# Mutations in a minibinder against a Lacal_2735 family protein

The target was a Lacal_2735 family protein from a Flavobacteriales bacterium.

Target sequence: MPAAAKPTRILSSGFVKMKLKAITNKAEKKRACEAYLKQMEEQREIQKKSRSSIEDTDDIIRFLRAEIKHLTS

Starting binder sequence: NRTRRLSRREGERLIRQLARDAAAAAMSDEPEPDPRLERELARAFGRYNARAVRRAGVTTYDDILDLVVDFADALVDRGGTPRGVLRRLEAA

The predicted pose of the binder on its target:
Amino acid sequence: MPAAAKPTRILSSGFVKMKLKAITNKAEKKRACEAYLKQMEEQREIQKKSRSSIEDTDDIIRFLRAEIKHLTS
Amino acid sequence: NRTRRLSRREGERLIRQLARDAAAAAMSDEPEPDPRLERELARAFGRYNARAVRRAGVTTYDDILDLVVDFADALVDRGGTPRGVLRRLEAA
Repeated sequence: MPAAAKPTRILSSGFVKMKLKAITNKAEKKRACEAYLKQMEEQREIQKKSRSSIEDTDDIIRFLRAEIKHLTS
Repeated sequence: NRTRRLSRREGERLIRQLARDAAAAAMSDEPEPDPRLERELARAFGRYNARAVRRAGVTTYDDILDLVVDFADALVDRGGTPRGVLRRLEAA
């Protein structure tokens, strides 16, 4: 079994946007967006199970999907 | 509605939340957690963000978010240690 499951930390849309803005290379930025999207989908499930608000997480998911589409075209 | 003008109290709450986000970003590459330093960073970012928002005169959620993200990105992305970031914030 994998031993290195990372502790689940809830990330805000502000944090994700700050990390992405530092990336200028288009291909690198796309890969980071894809990694964050996967993480935010997992975060959304955790928030649903704990009955926490998912609005901010949904907003950043929409942003990431749009950004990936832009960076792919 | 994220394009409506926020009240003073709503804006102050958003500014504090974004300061905590910036502090977390500044600490994100550190091998060990340092909650005291992270809180110091959050307070310093909070003072900086409040001055920046007041100076720019922005009042909507989206405008405050975009302004604060630009400032935090410049400080965090340009490298240095979290204590270096704190020192720059306190000098500003």

All structures and changes in binding described here were predicted, not measured.

## S28E

S28E, in binder helix 1, was predicted to weaken binding relative to the starting design. Neither sequence could be placed reliably on the target, so no contact explained the difference.

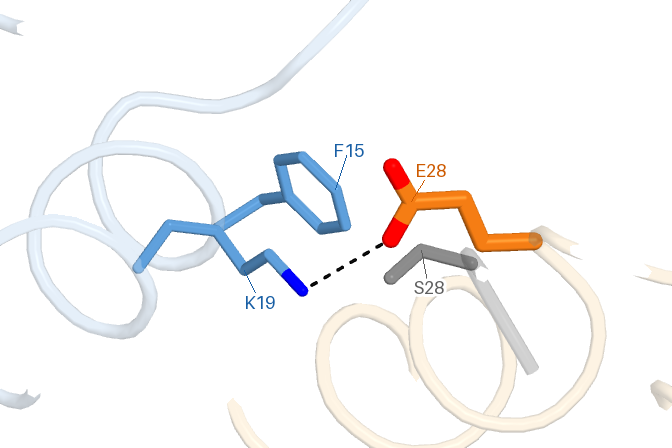
S28E near target F15 and K19, with the old side chain in gray, the new one in orange and target residues in blue. The close-ups each come from a single predicted structure, whose polar contacts are dashed; some don't hold up in repeat predictions, and the text doesn't count them.

## A72L

A72L, in helix 3, scored about level with the starting design and was not kept. The binding mode remained uncertain with the larger side chain.

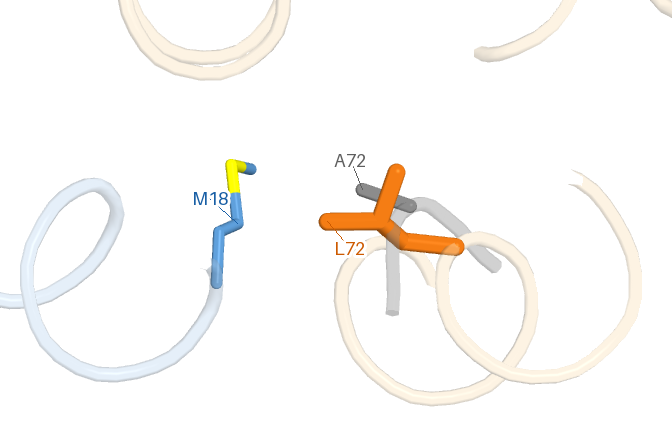
A72L near target M18, with the old binder laid onto the new pose.

## D21S

D21S was disfavored by the calculation. It removed a negative charge from helix 1, but the models were too uncertain to show why that mattered.

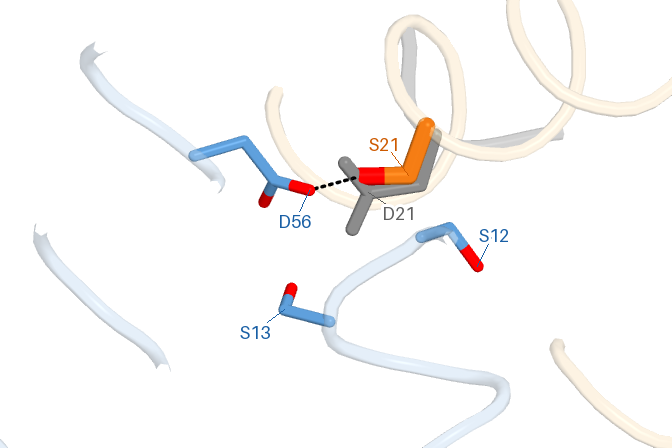
D21S with target S12, S13 and D56, the old binder overlaid on the new pose.

## R2K/D21A

The R2K/D21A mutant scored below the starting design. It kept a positive charge in the N-terminal loop and trimmed binder position 21 to a methyl group. Its placement was unresolved, and the two effects could not be separated.

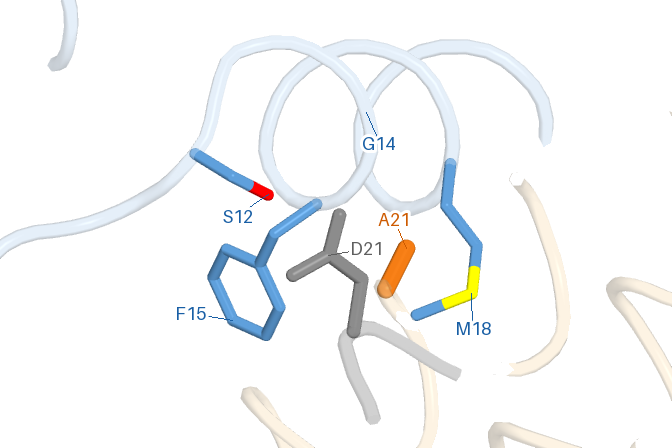
D21A with target S12, G14, F15 and M18.

## D21L

D21L was inferior by the score. A hydrophobic residue of roughly aspartate's shape gave no dependable complex either, and the starting design remained the current lead.

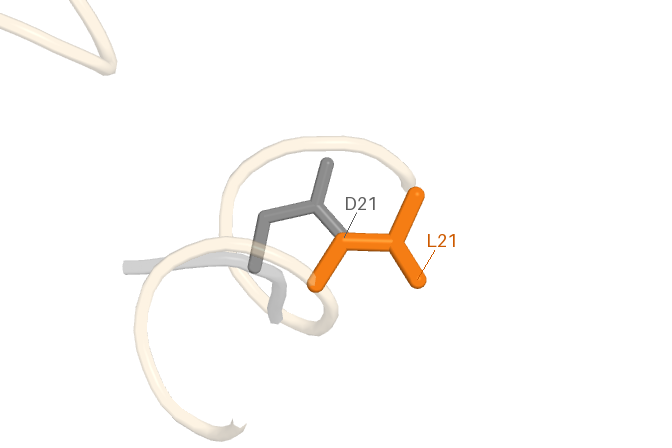
D21L, with the old binder laid onto the new pose and no target residue close enough to draw.

## A22G/A25F

A22G/A25F was predicted to strengthen binding greatly and became the current lead. The binder now took a defined position, with F25 of helix 1 lying against target F15, M18, K19 and A22, while binder G22 only grazed target M18. The ring plausibly anchored the binder on this largely nonpolar helical face, and glycine may have made room, but neither mutation was tested alone.

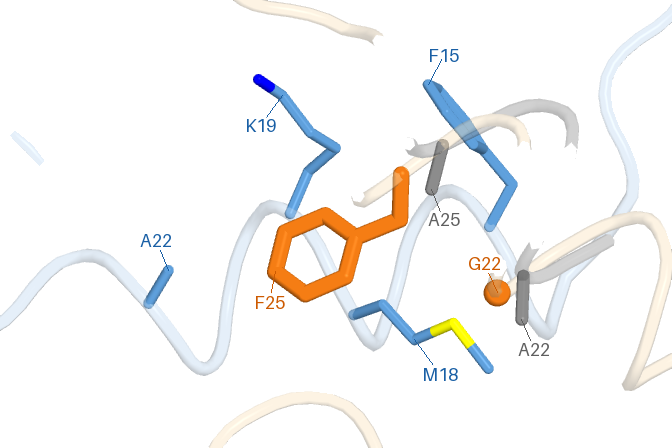
A22G/A25F with target F15, M18, K19 and A22.

## D21M

D21M scored far below the current lead. Binder D21 had formed a hydrogen bond to target S12 and rested against G14, F15 and M18, whereas the mutant had no reliable placement. Aspartate often pairs with a serine near the start of a helix, a role that methionine probably could not fill.

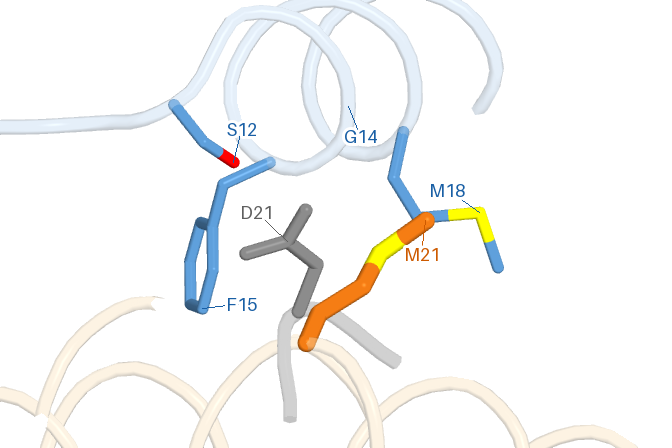
D21M with target S12, G14, F15 and M18.

## D29M/D70E

The D29M/D70E mutant was expected to be a much weaker binder. Binder E70 preserved the salt bridge that D70 had made with target K21. In the loop after helix 1, however, M29 lost the aspartate's bridge to target K19 and found no steady partner, and binder S28 no longer packed against target F15 and K19. This suggested D29M as the costlier mutation, although it was not isolated.

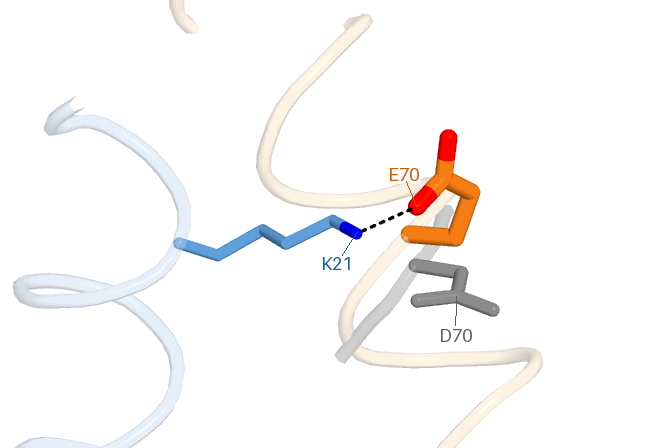
D70E with target K21.

## F25E

The calculation strongly disfavored F25E. Without the ring that had covered target F15, M18, K19 and A22, the binding mode became uncertain. Burying a carboxylate on this patch was probably costly, even with a lysine nearby.

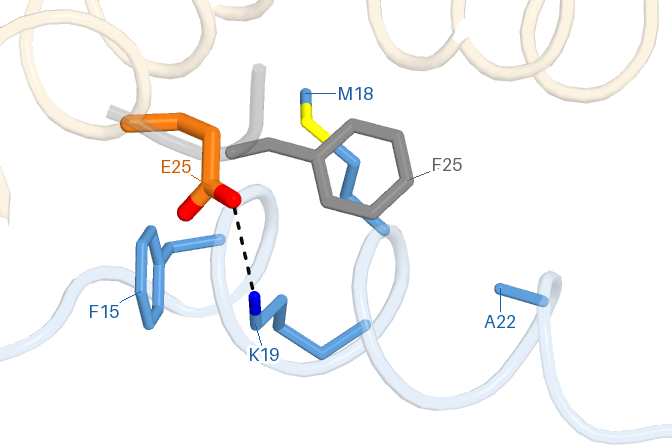
F25E with target F15, M18, K19 and A22.

## A72F

A72F was predicted to weaken binding sharply. Binder A72 had sat against target M18, and the mutant could not be positioned with confidence, suggesting too little room for a ring. Leucine had been neutral here, but in a design with no defined interface to disrupt.

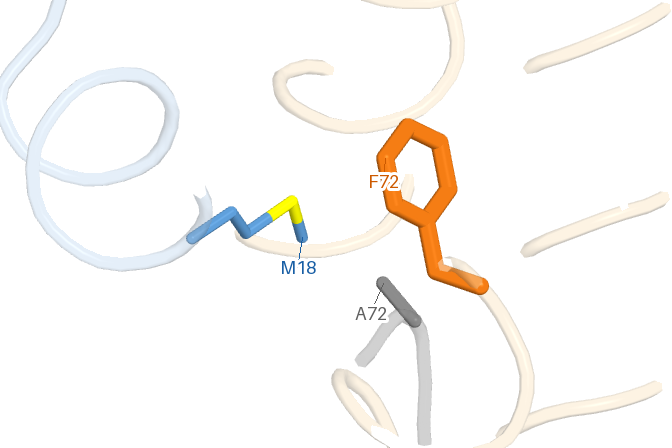
A72F with target M18.

## S28Y

S28Y was far inferior by the score. Tyrosine still touched target F15 and K19, but the serine's hydrogen bond to K19 disappeared, as did the salt bridge from binder D29 to that lysine. A small polar residue seemed to fit best, consistent with the earlier S28E result.

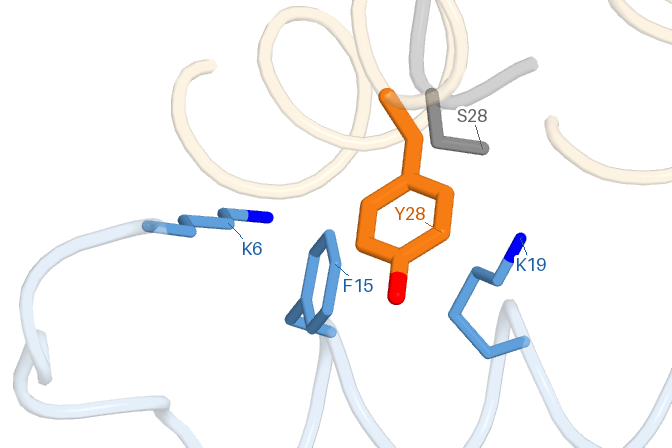
S28Y with target K6, F15 and K19.

## M27W

M27W, in helix 1, scored far below the current lead and left the complex poorly defined. Binder M27 had made no steady contact with the target, so the contacts did not explain the loss.

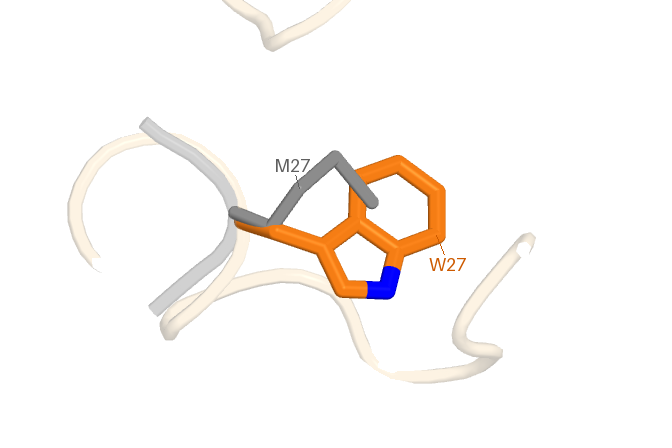
M27W laid onto the earlier design's pose, with no target residue close enough to draw.

## D21Y

D21Y was heavily disfavored by the calculation. It removed the carboxylate that had hydrogen-bonded to target S12, and no trustworthy arrangement emerged. Since smaller replacements had also scored lower, bulk alone was an unlikely cause.

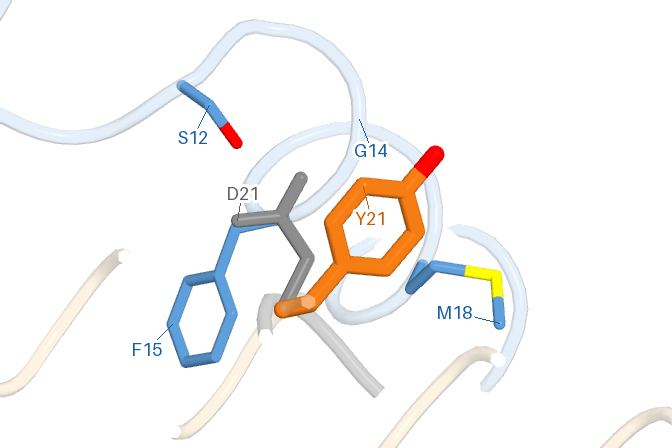
D21Y with target S12, G14, F15 and M18.

## D73V

D73V was predicted to strengthen binding and was carried forward. On helix 3, the aspartate had touched only target K21, without forming a salt bridge, whereas valine reached target M18, K21 and A22. It probably replaced a poorly used charge with nonpolar surface, extending the patch covered by binder F25.

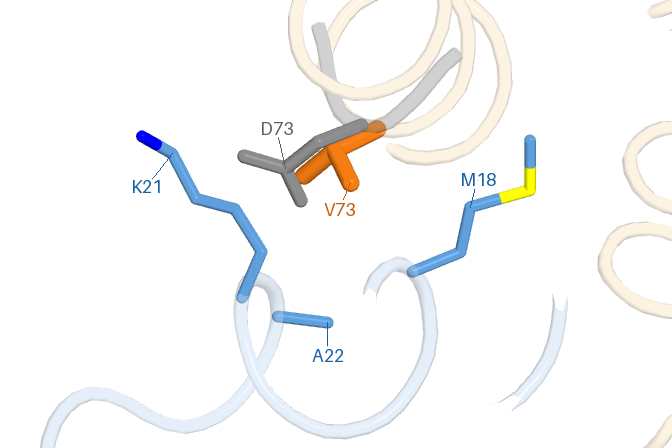
D73V with target M18, K21 and A22.

## L65Q

The L65Q mutant was superior by the score and became the current lead. Leucine, in helix 3, had simply leaned against target K17. Glutamine kept that contact and added hydrogen bonds to target S13 and K17, so an amide appeared better suited to this polar edge of the site.

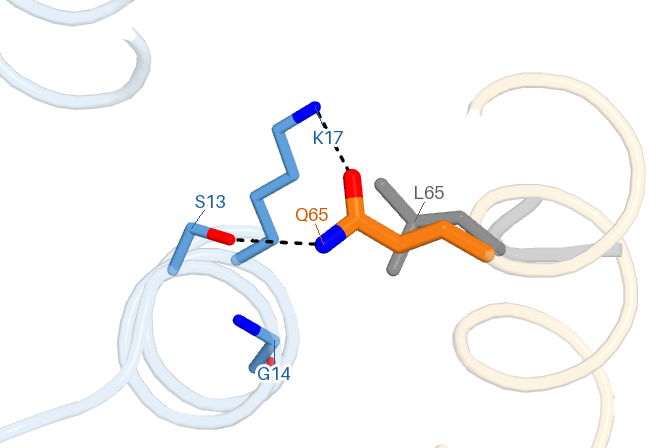
L65Q with target S13, G14 and K17.

## Y61K

Y61K left predicted binding essentially unchanged and was not adopted. The tyrosine's hydrogen bond to target D56 gave way to salt bridges with D56 and D59, and binder Q17 and Q65 gained contacts with target S12 and G14, respectively. Binder R2, however, lost its bridge to D56. The two basic residues may have competed for one acidic patch, cancelling the gains.

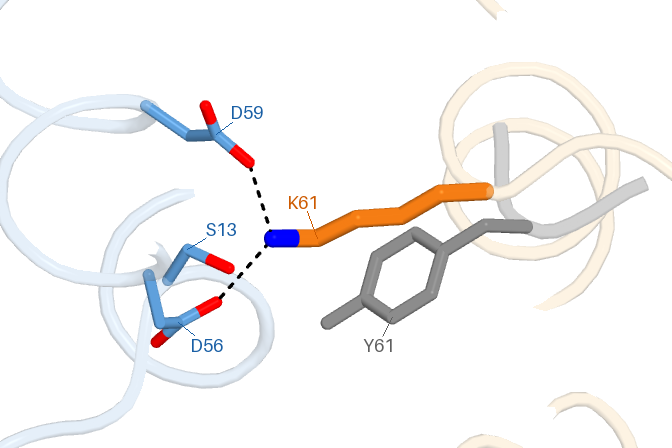
Y61K with target S13, D56 and D59.

## V69I

V69I was neither favored nor disfavored, and valine was retained. Both side chains lay against target K17, M18 and K21, so the extra carbon seemed to be tolerated without reaching a new partner.

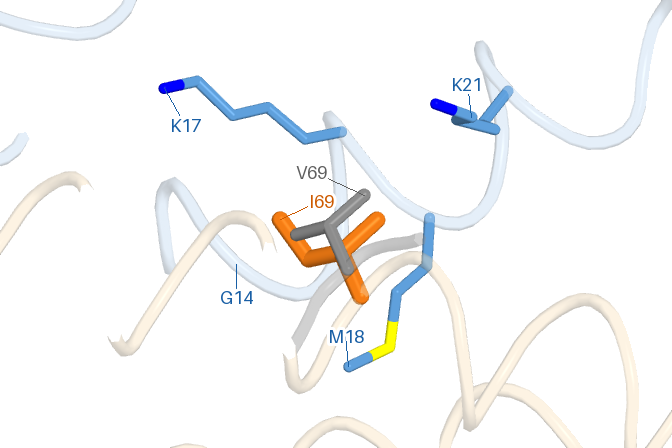
V69I with target G14, K17, M18 and K21.

## R2N/G22F

R2N/G22F was expected to be a far weaker binder than the current lead. Binder R2 had formed salt bridges with target D56 and D59, while asparagine made no lasting contact. Binder F22 pressed against target M18, which glycine had scarcely reached. Lost charge pairing, crowding at the methionine, or both could have been responsible.

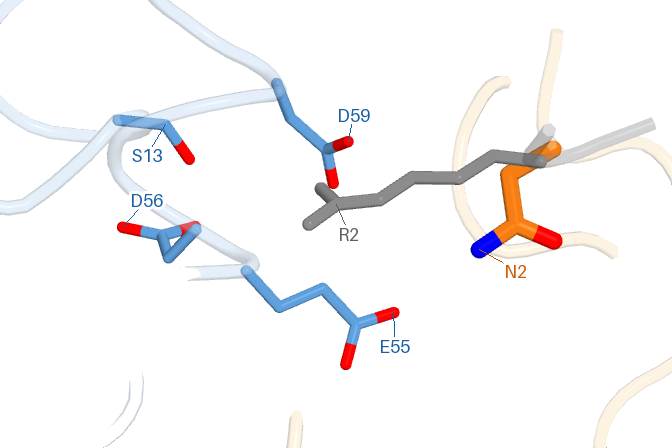
R2N with target S13, E55, D56 and D59.

## D21Y in the L65Q/D73V background

D21Y, repeated in the current lead, again scored far lower. The aspartate had still bonded to target S12 and contacted G14, F15 and M18, and the tyrosine mutant again lacked a dependable placement. The added helix 3 contacts apparently could not compensate.

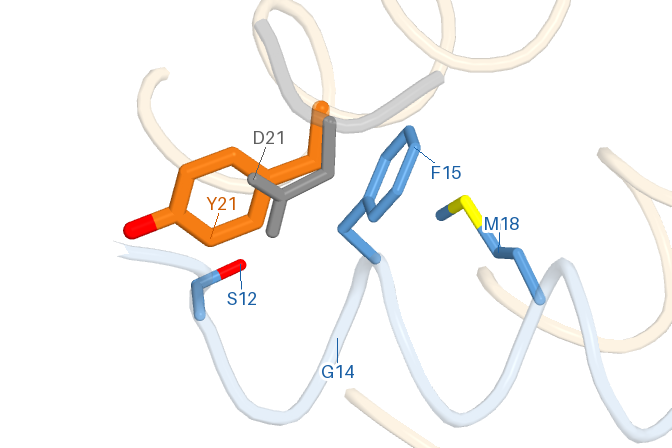
D21Y in this background, with target S12, G14, F15 and M18.

## A22G/A25F/L65Q/D73V

The best design of the series carried A22G/A25F/L65Q/D73V. It scored far above the starting design, and its interface was modelled with confidence.

Final binder sequence: NRTRRLSRREGERLIRQLARDGAAFAMSDEPEPDPRLERELARAFGRYNARAVRRAGVTTYDDIQDLVVDFAVALVDRGGTPRGVLRRLEAA

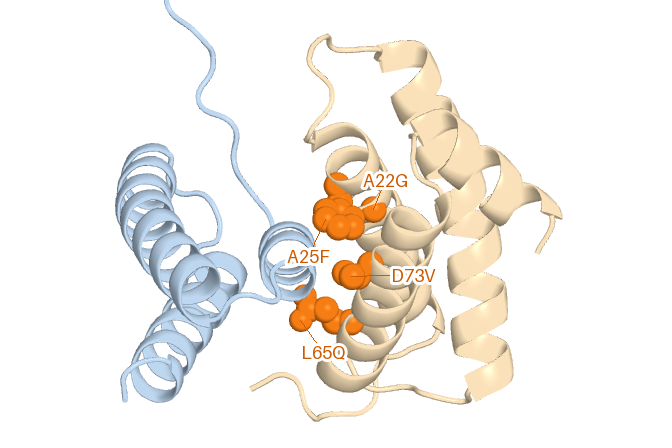
The whole final complex, with the target in pale blue, the binder in pale orange and side chains that differ from the start as orange spheres.

The predictions favored a nonpolar center built around target F15, M18 and A22. Binder helix 1 supplied an aromatic F25, flanked by small G22 and A24, and helix 3 supplied aliphatic V69, A72 and V73. Isoleucine served about equally well at position 69.

Around that center, they favored matched polar groups. Binder D21 hydrogen-bonded to target S12, and binder Q65 to target S13 and K17. Binder S28 and D29 together held target K19, while binder D70 and E38 paired with target K21 and R9, respectively, although E38 was never varied. Binder R2 met the acidic target residues D56 and D59, with binder Y61 also bonding to D56.

By these predictions, the binder mutations to avoid were any tested replacement of D21, a carboxylate at position 25, glutamate or tyrosine at 28, and a large aromatic residue at 27 or 72. Removing the charge at 2 or 29 and placing a ring at 22 also appeared unfavorable, but that evidence came only from double mutants.